Side-chain replacements in a minibinder against a putative ssDNA binding protein

The starting design was a 92-residue minibinder that rested mainly through its first two helices on a putative ssDNA binding protein, at a site built from loops and helical segments. All structures and binding effects reported here were predicted by computation rather than measured.

Target sequence: MILSVTGHRPNKLGGYSIEAYSKLLVLATDQLSQLMPEKVLTGMALGWDTAIAEACFNLGIPFIACIPFRGQEKLWPQQSQDKYDNLVSNAAEVVIVSSGGYSASKMNKRNRYMVDNSDKVLALWDGTQGGTGNCVAYATIKNKTSINCYGDFKNV

Starting design: QDREEKLYELAVKEVEEFRKIGVNDPVSEIFVIMFDDDLDNEERFNQILKKIEKIKKKLSKEKKFFIFALIVLNYPDLSEDKVEELFKALNQ

Predicted structure:
């Protein structure tokens, strides 16, 4: 089973602390250990996407880094950029979905690419409108099962 | 779009200069919030104000102006009240 992931950035997940990230990593590890996907597609955004990539690496699950445009990480704090570079270097494959610089539509295009190339979606989504919700809605339109682990996140 | 790309590039250039000398620019998290596709505009604005309050004493007058201009240009539909609130947050 090929799994894609979508989820919130740190600002909705308790922030940038080591403690906040550790909760994401525990949740990602637990979810992937239960699902045991053959490979995972992640957008390498801050927060959920990053925790999933690290959990894949630790579990020995191959992951594909689906990057919306080259330079997605360039605004991030240095520590976050360093983690991004390290995890991307460990990806089984790196896909740059769009050429050129930032646009909001390229973030959505990356999400659609991931859903189109996966069997299921694992979401960390609080139910609010935004990029995560749009990705889950697209998965529903494409008849792909989405699993929302936000209930489990609240118990970590 | 061309505007989004240019504003993003200006933000990257601003924080990149600090990283070249081994220092995180304190505005990096503000820019991450500005371009976060998971936040609606109200939520994004409120989080930007919170971050400004925490870091404004570390900011030069020039950097405050840069941040103000970048936010206003990135959110052209901000109400006059929100624009004034942003200005006060940076300069108080």
């Amino acid at each position: 089973m090929i799994l894609s992931v979508t989820g919130h950035r740190p600002n909705k997940l308790g922030g940038y602390s080591i403690e906040a990230y550790s909760k994401l990593l525990v949740l990602a590890t637990d979810q992937l250990s239960q699902l045991m996907p053959e490979k995972v597609l992640t957008g390498m955004a801050l927060g959920w996407d990053t925790a999933i990539a690290e959990a894949c690496f630790n579990l020995g699950i191959p992951f594909i880094a689906c990057i919306p445009f080259r330079g997605q990480e360039k605004l991030w704090p240095q520590q976050s950029q360093d983690k991004y570079d390290n995890l991307v270097s460990n990806a089984a494959e790196v896909v740059i979905v769009s050429s050129g610089g930032y646009s909001a539509s390229k973030m959505n295009k990356r999400n659609r690419y991931m859903v189109d190339n996966s069997d299921k979606v694992l979401a960390l989504w609080d139910g609010t409108q935004g990029g995560t919700g749009n990705c889950v809605a697209y998965a529903t339109i494409k008849n792909k099962t989405s699993i929302n682990c936000y209930g489990d996140f609240k118990n970590v | 779009q061309d505007r989004e790309e240019k504003l993003y590039e200006l933000a990257v250039k601003e924080v990149e200069e600090f990283r070249k000398i081994g220092v995180n620019d304190p505005v990096s998290e503000i820019f991450v919030i500005m371009f976060d596709d998971d936040l609606d505009n109200e939520e994004r604005f409120n989080q930007i104000l919170k971050k400004i309050e925490k870091i404004k004493k570390k900011l030069s007058k020039e950097k405050k102006f840069f941040i103000f201009a970048l936010i206003v240009l990135n959110y052209p539909d901000l109400s006059e009240d929100k624009v004034e609130e942003l200005f006060k947050a940076l300069n108080q």

Binder Tyr8 and Val12 of helix 1, together with Phe31, Val32 and Phe35 of helix 2, gathered around target Leu75. Binder Glu4 and Glu5 lay along the target stretch from Gly101 to Ala104, while binder Arg19 and Asn24 reached the region around target Gln78. In the loop after helix 2, binder Asp37 formed a salt bridge with target Arg9, and binder Asp38 hydrogen-bonded to target His8, Gly131 and Thr132. Each mutant was made from, and compared with, the best design so far, called the template.

For binder Val12 to Leu with Ser28 to Asn, the short answer was much worse predicted binding. Val12 had rested against target Lys74 and Leu75, and Ser28 had hydrogen-bonded to the backbone of that leucine. The mutant could not be placed reliably on the target. Larger side chains may have crowded this spot, but neither replacement was tested alone, and both were dropped.

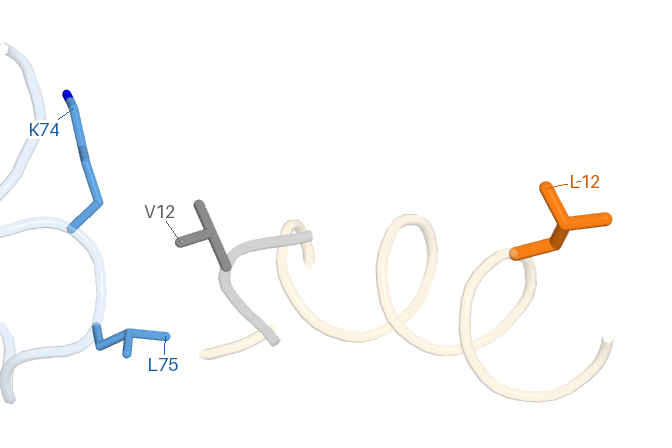
Binder Val12 to Leu beside target Lys74 and Leu75, with the mutant overlaid on the earlier pose, the old side chain in gray, the new one in orange and target residues in blue. The close-ups each come from a single predicted structure, whose polar contacts are dashed; the discussion ignores those that don't recur across predictions.

With Glu5 to Asp and Ile33 to Tyr included, the binder was expected to fall far short of the template. Glu5 had touched target Gly101 and bonded to its backbone, whereas Ile33, in helix 2, had only grazed target Asn11. No dependable pose emerged to show whether the shorter acid or the bulky ring was responsible. The template was kept.

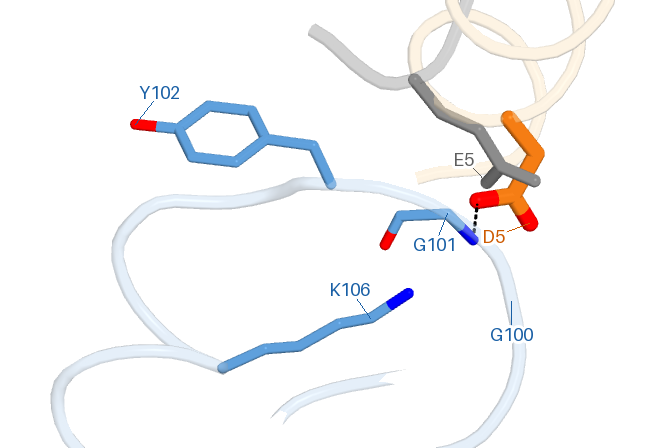
Binder Glu5 to Asp, with target Gly100, Gly101, Tyr102 and Lys106.

The next mutant combined binder Glu4 to Asp with Glu29 to Phe. Its predicted affinity was about level with that of the template, which stayed in place. Asp4 still met target Tyr102 but no longer reached target Ser103 or the Ala104 backbone. In helix 2, Phe29 kept the contact with target Tyr16 and added target Pro77. Elsewhere, target Lys12 lost its salt bridge to binder Glu43 and gained a hydrogen bond with the backbone of binder Asp38. Gains and losses may have offset each other.

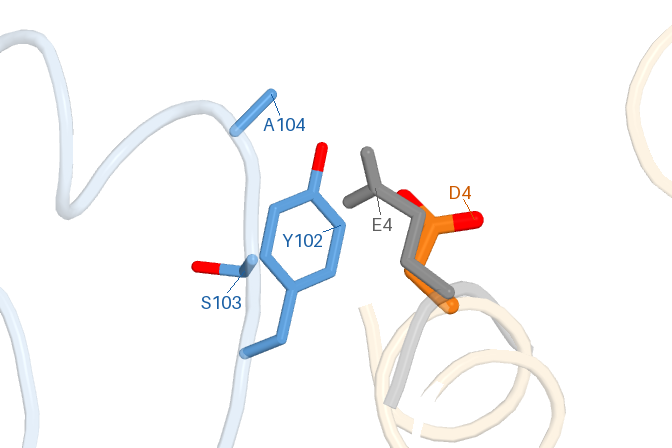
Binder Glu4 to Asp, with target Tyr102, Ser103 and Ala104.

The binder bearing Val12 to Glu and Val32 to Phe was predicted to engage the target far less tightly than the template, and was discarded. Both valines had touched target Leu75, and Val32 had also met target Trp76. The new pose was too uncertain to interpret. A charge against a leucine could be costly to bury, and the ring might have been too large, but the two effects were not separated.

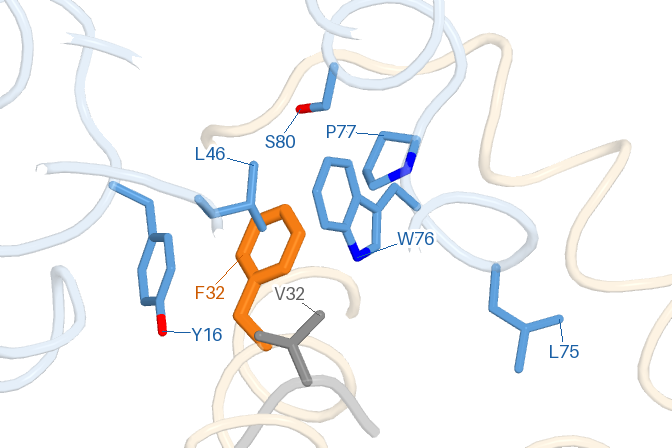
Binder Val32 to Phe, with target Tyr16, Leu46, Leu75, Trp76, Pro77 and Ser80.

Relative to the template, binder Glu5 to Ser with Val32 to Phe made the computed interaction weaker, and neither was retained. Ser5 stayed against target Gly101, and its backbone now bonded to that of target Tyr102. Phe32 reached target Tyr16 and Leu46 and kept Trp76, but left Leu75. Binder Asn24 and Ser28 also lost their hydrogen bonds to the target backbone. The ring may have shifted helix 2, although the serine could have contributed to the decline.

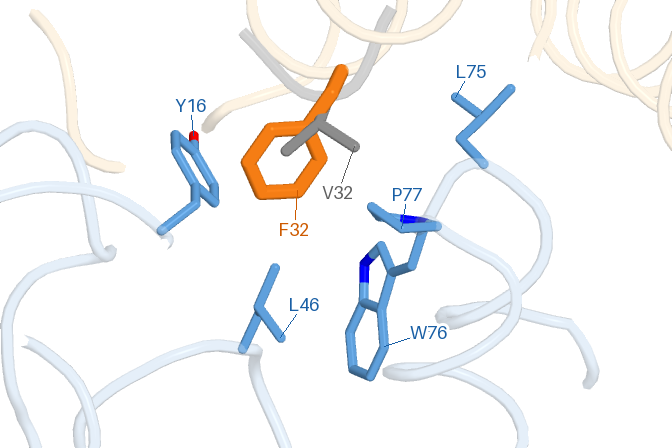
Binder Val32 to Phe, with target Tyr16, Leu46, Leu75, Trp76 and Pro77.

Incorporating Tyr8 to Gln and Ala11 to Leu into binder helix 1 sharply reduced predicted affinity, so the template stood. Tyr8 had nestled among target Phe69, Leu75 and Tyr102 and bonded to the target backbone at Gly71 and Gln72. Ala11 had only brushed target Leu75. Without a trustworthy model of the mutant complex, loss of aromatic packing and crowding by the new leucine both remained plausible causes.

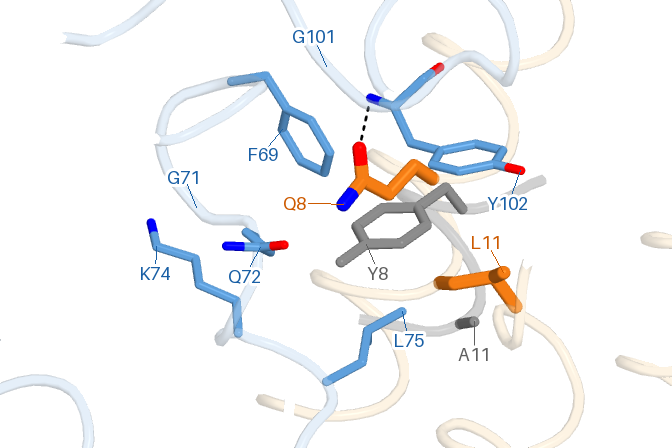
Binder Tyr8 to Gln and Ala11 to Leu, with target residues including Phe69, Gly71, Gln72, Leu75 and Tyr102.

For binder Gln1 to Thr with Asp36 to Trp, the prediction in brief was worse binding, and the pair was set aside. The binder's first residue made only glancing contact in either form. In the loop after helix 2, Trp36 lay against target Arg9, as the aspartate had, and also reached target Asn11. The contacts did not explain the decline, though removing a negative charge beside an arginine may have cost some attraction.

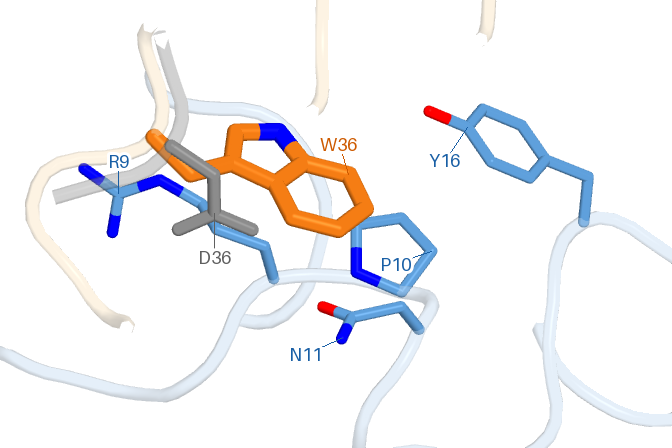
Binder Asp36 to Trp, with target Arg9, Pro10, Asn11 and Tyr16.

As long as it carried Phe31 to Ile, the binder was predicted to underperform the template, and the replacement was not kept. Both side chains contacted target Leu75 from helix 2. Nearby, binder Asp25 gained contact with target Pro77, while binder Asn24 lost its bond to the backbone of target Gln78. Because this replacement was made alone, it suggested that hydrophobicity was not enough here: a broad ring may cover the leucine better than a smaller, branched chain.

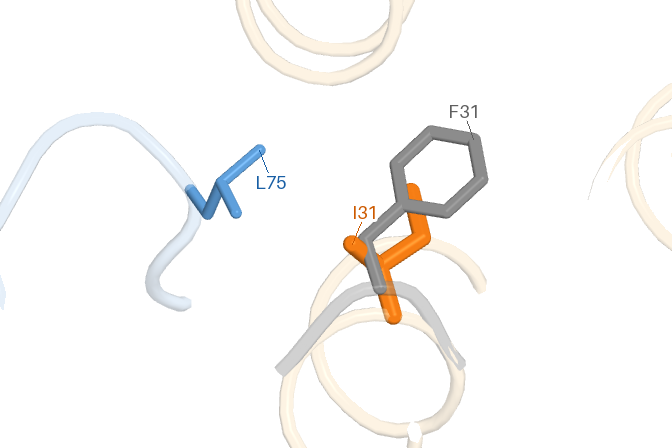
Binder Phe31 to Ile, with target Leu75.

Another mutant paired binder Tyr8 to Trp with Asn24 to Ser. Its computed affinity was neither clearly raised nor lowered, leaving the template unchanged. Trp8 gave up the tyrosine's bonds to the target backbone but still lay against target Phe69, Leu75 and Tyr102, and also against Gln72. Ser24, in helix 2, made no lasting contact, whereas the asparagine had met target Pro77 and Gln78. Binder position 8 thus appeared to accept another aromatic ring, and Asn24 seemed dispensable, unless the two effects had cancelled.

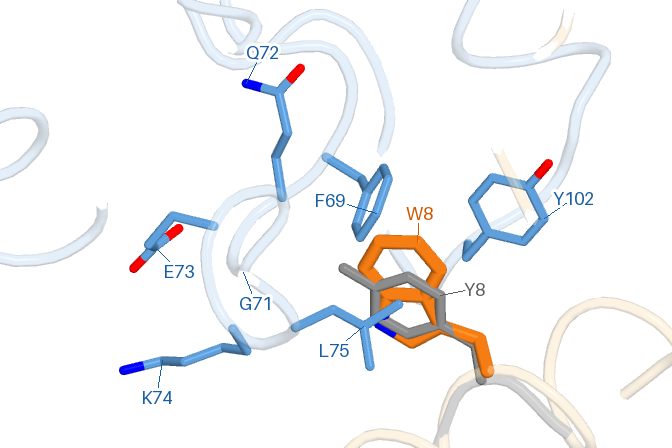
Binder Tyr8 to Trp, with target residues including Phe69, Gln72, Leu75 and Tyr102.

The binder carrying Glu5 to Asp and Val32 to Ile was modelled as holding the target much less tightly than the template, and was not taken forward. Asp5 kept the bond to target Gly101 and gained a salt bridge to target Lys106, but binder Glu4 lost its hold on target Tyr102, Ser103 and Ala104. Ile32, like the earlier phenylalanine, traded target Leu75 for Tyr16 and Leu46. Either loss could have mattered, and the new salt bridge evidently did not compensate.

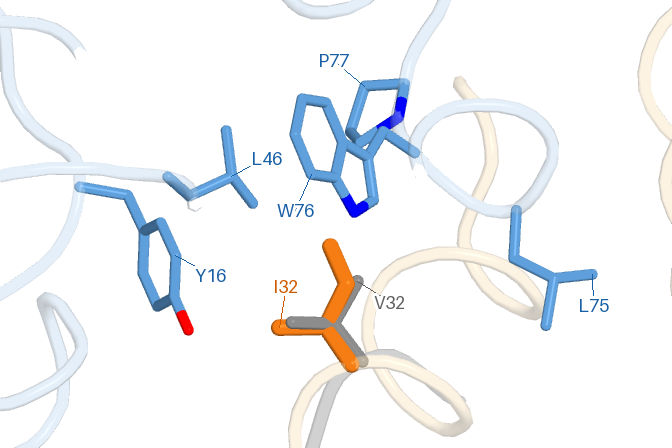
Binder Val32 to Ile, with target Tyr16, Leu46, Leu75, Trp76 and Pro77.

Compared with the template, binder Tyr8 to Phe left the predicted interaction about as strong, and it was not adopted. Removing the hydroxyl eliminated the hydrogen bonds to target Gly71 and Gln72, while the ring remained among target Phe69, Leu75 and Tyr102. Read alongside the tryptophan and glutamine mutants, this pointed to ring packing as the main contribution of this position.

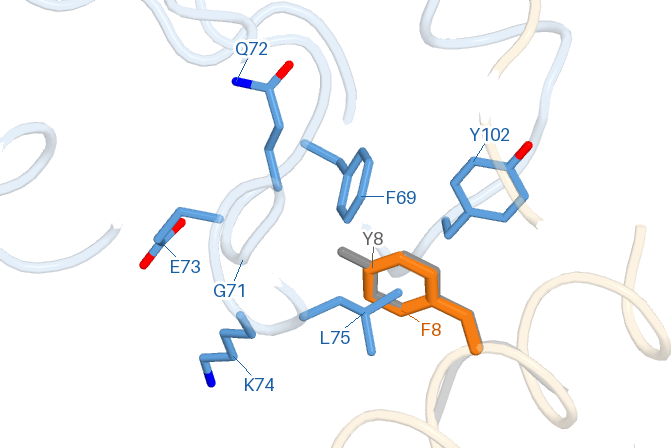
Binder Tyr8 to Phe, with target residues including Phe69, Gly71, Gln72, Leu75 and Tyr102.

Introducing Asp2 to Ser and Arg19 to Lys into the binder boosted predicted affinity, and this mutant became the template. Near the binder's amino terminus, Ser2 brushed target Tyr102, where the aspartate had made no stable contact. In helix 1, Arg19 had bonded to the backbone of target Lys74 and Trp76 and leaned on Gln78 and Gln81, whereas binder Lys19 only grazed target Gln78. Binder Asp25 took over from Asn24 in bonding to the backbone of that glutamine and also met target Pro77, while binder Ser28 settled against target Trp76. The smaller lysine may have let helix 2 sit more snugly, but neither replacement could be credited alone.

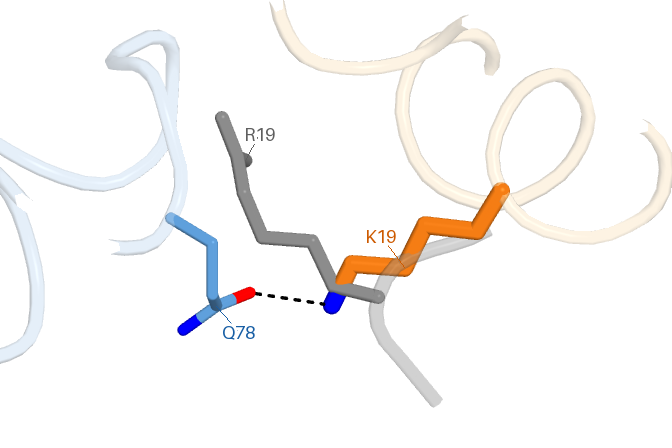
Binder Arg19 to Lys beside target Gln78, with the earlier binder overlaid on the new pose.

For binder Tyr8 to Phe on this new template, the prediction amounted to little or no change in binding, so the tyrosine stayed. The hydrogen bond to the backbone of target Gln72 disappeared, and the contacts with target Phe69, Leu75 and Tyr102 persisted. The hydroxyl again appeared to add little.

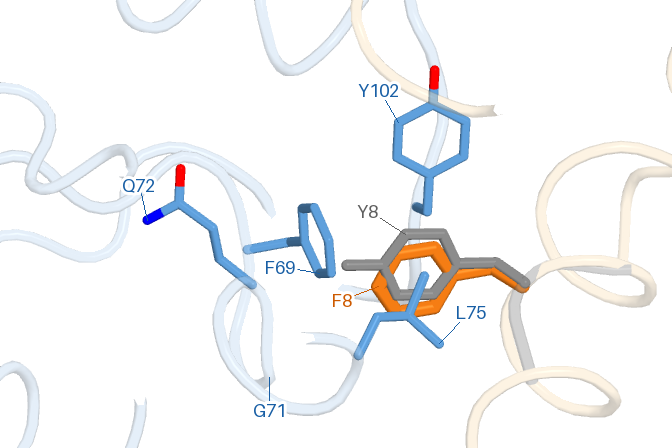
Binder Tyr8 to Phe, with target Phe69, Gly71, Gln72, Leu75 and Tyr102.

With Asn24 to Phe included, the binder was expected to outbind the template, and it took over that role. In the preceding template, Asn24 had made no persistent contact. The new ring lay across target Leu75, Trp76 and Pro77, a largely nonpolar surface well suited to an aromatic side chain. Binder Ala11 also closed onto target Leu75, and binder Tyr8 regained its bond to target Gly71. The added packing probably outweighed the loss of the hydrogen bond from binder Ser28 to the target backbone.

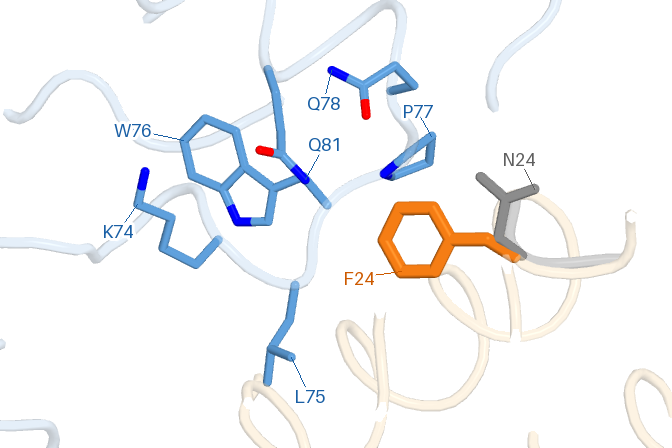
Binder Asn24 to Phe, with target residues including Leu75, Trp76, Pro77 and Gln78.

A further mutant carried binder Glu29 to Leu. Its predicted affinity was lower than the template's, and the glutamate was retained. Leu29 kept the contact with target Tyr16 and added Pro77, but binder Phe24 came away from target Trp76. Disturbance of that packing may explain the result better than loss of the charge, since phenylalanine at binder position 29 had been tolerated, alongside Glu4 to Asp, before Phe24 was present.

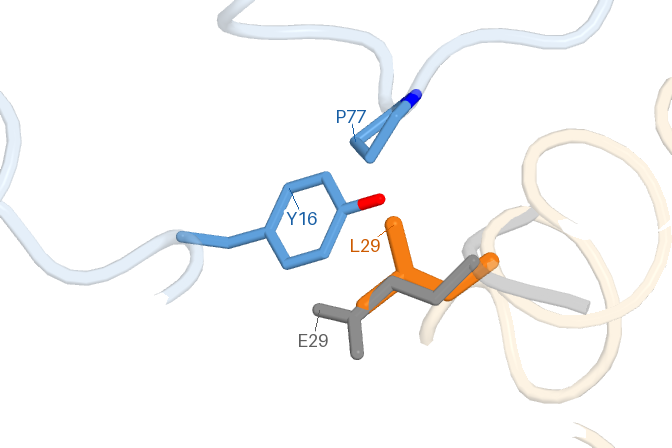
Binder Glu29 to Leu, with target Tyr16 and Pro77.

The best design overall carried Asp2 to Ser, Arg19 to Lys and Asn24 to Phe. It was predicted to bind far better than the starting design, and its interface was modelled with confidence.

Final design: QSREEKLYELAVKEVEEFKKIGVFDPVSEIFVIMFDDDLDNEERFNQILKKIEKIKKKLSKEKKFFIFALIVLNYPDLSEDKVEELFKALNQ

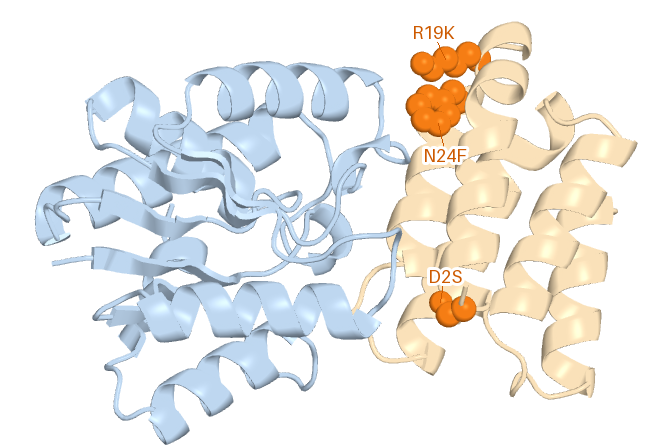
The whole final complex, with the target in pale blue, the binder in pale orange and the side chains that differ from the start as orange spheres.

Taken together, the predictions favored a binder that surrounded target Leu75 and Trp76 with closely fitted nonpolar side chains. On the binder, that meant an aromatic ring at position 8, phenylalanine at 24 and 31, and probably valine at 12 and 32, although the valines were only replaced in double mutants. Ser2 and Lys19 were favored as a pair. Binder Phe35 completed the nonpolar cluster, and Asp25, Asp37 and Asp38 supplied polar contacts to target Gln78, Arg9, His8, Gly131 and Thr132, but none of these binder positions was varied.

The clearest binder replacements to avoid were isoleucine at 31 and, with Phe24 present, leucine at 29. Less directly, the double mutants argued against shortening Glu5, removing the ring at 8, putting tryptophan in place of Asp36, or enlarging the small binder residues around target Leu75. The predictions favored added bulk where a previously idle side chain could reach the nonpolar surface of target Leu75, Trp76 and Pro77 without displacing the packing already there.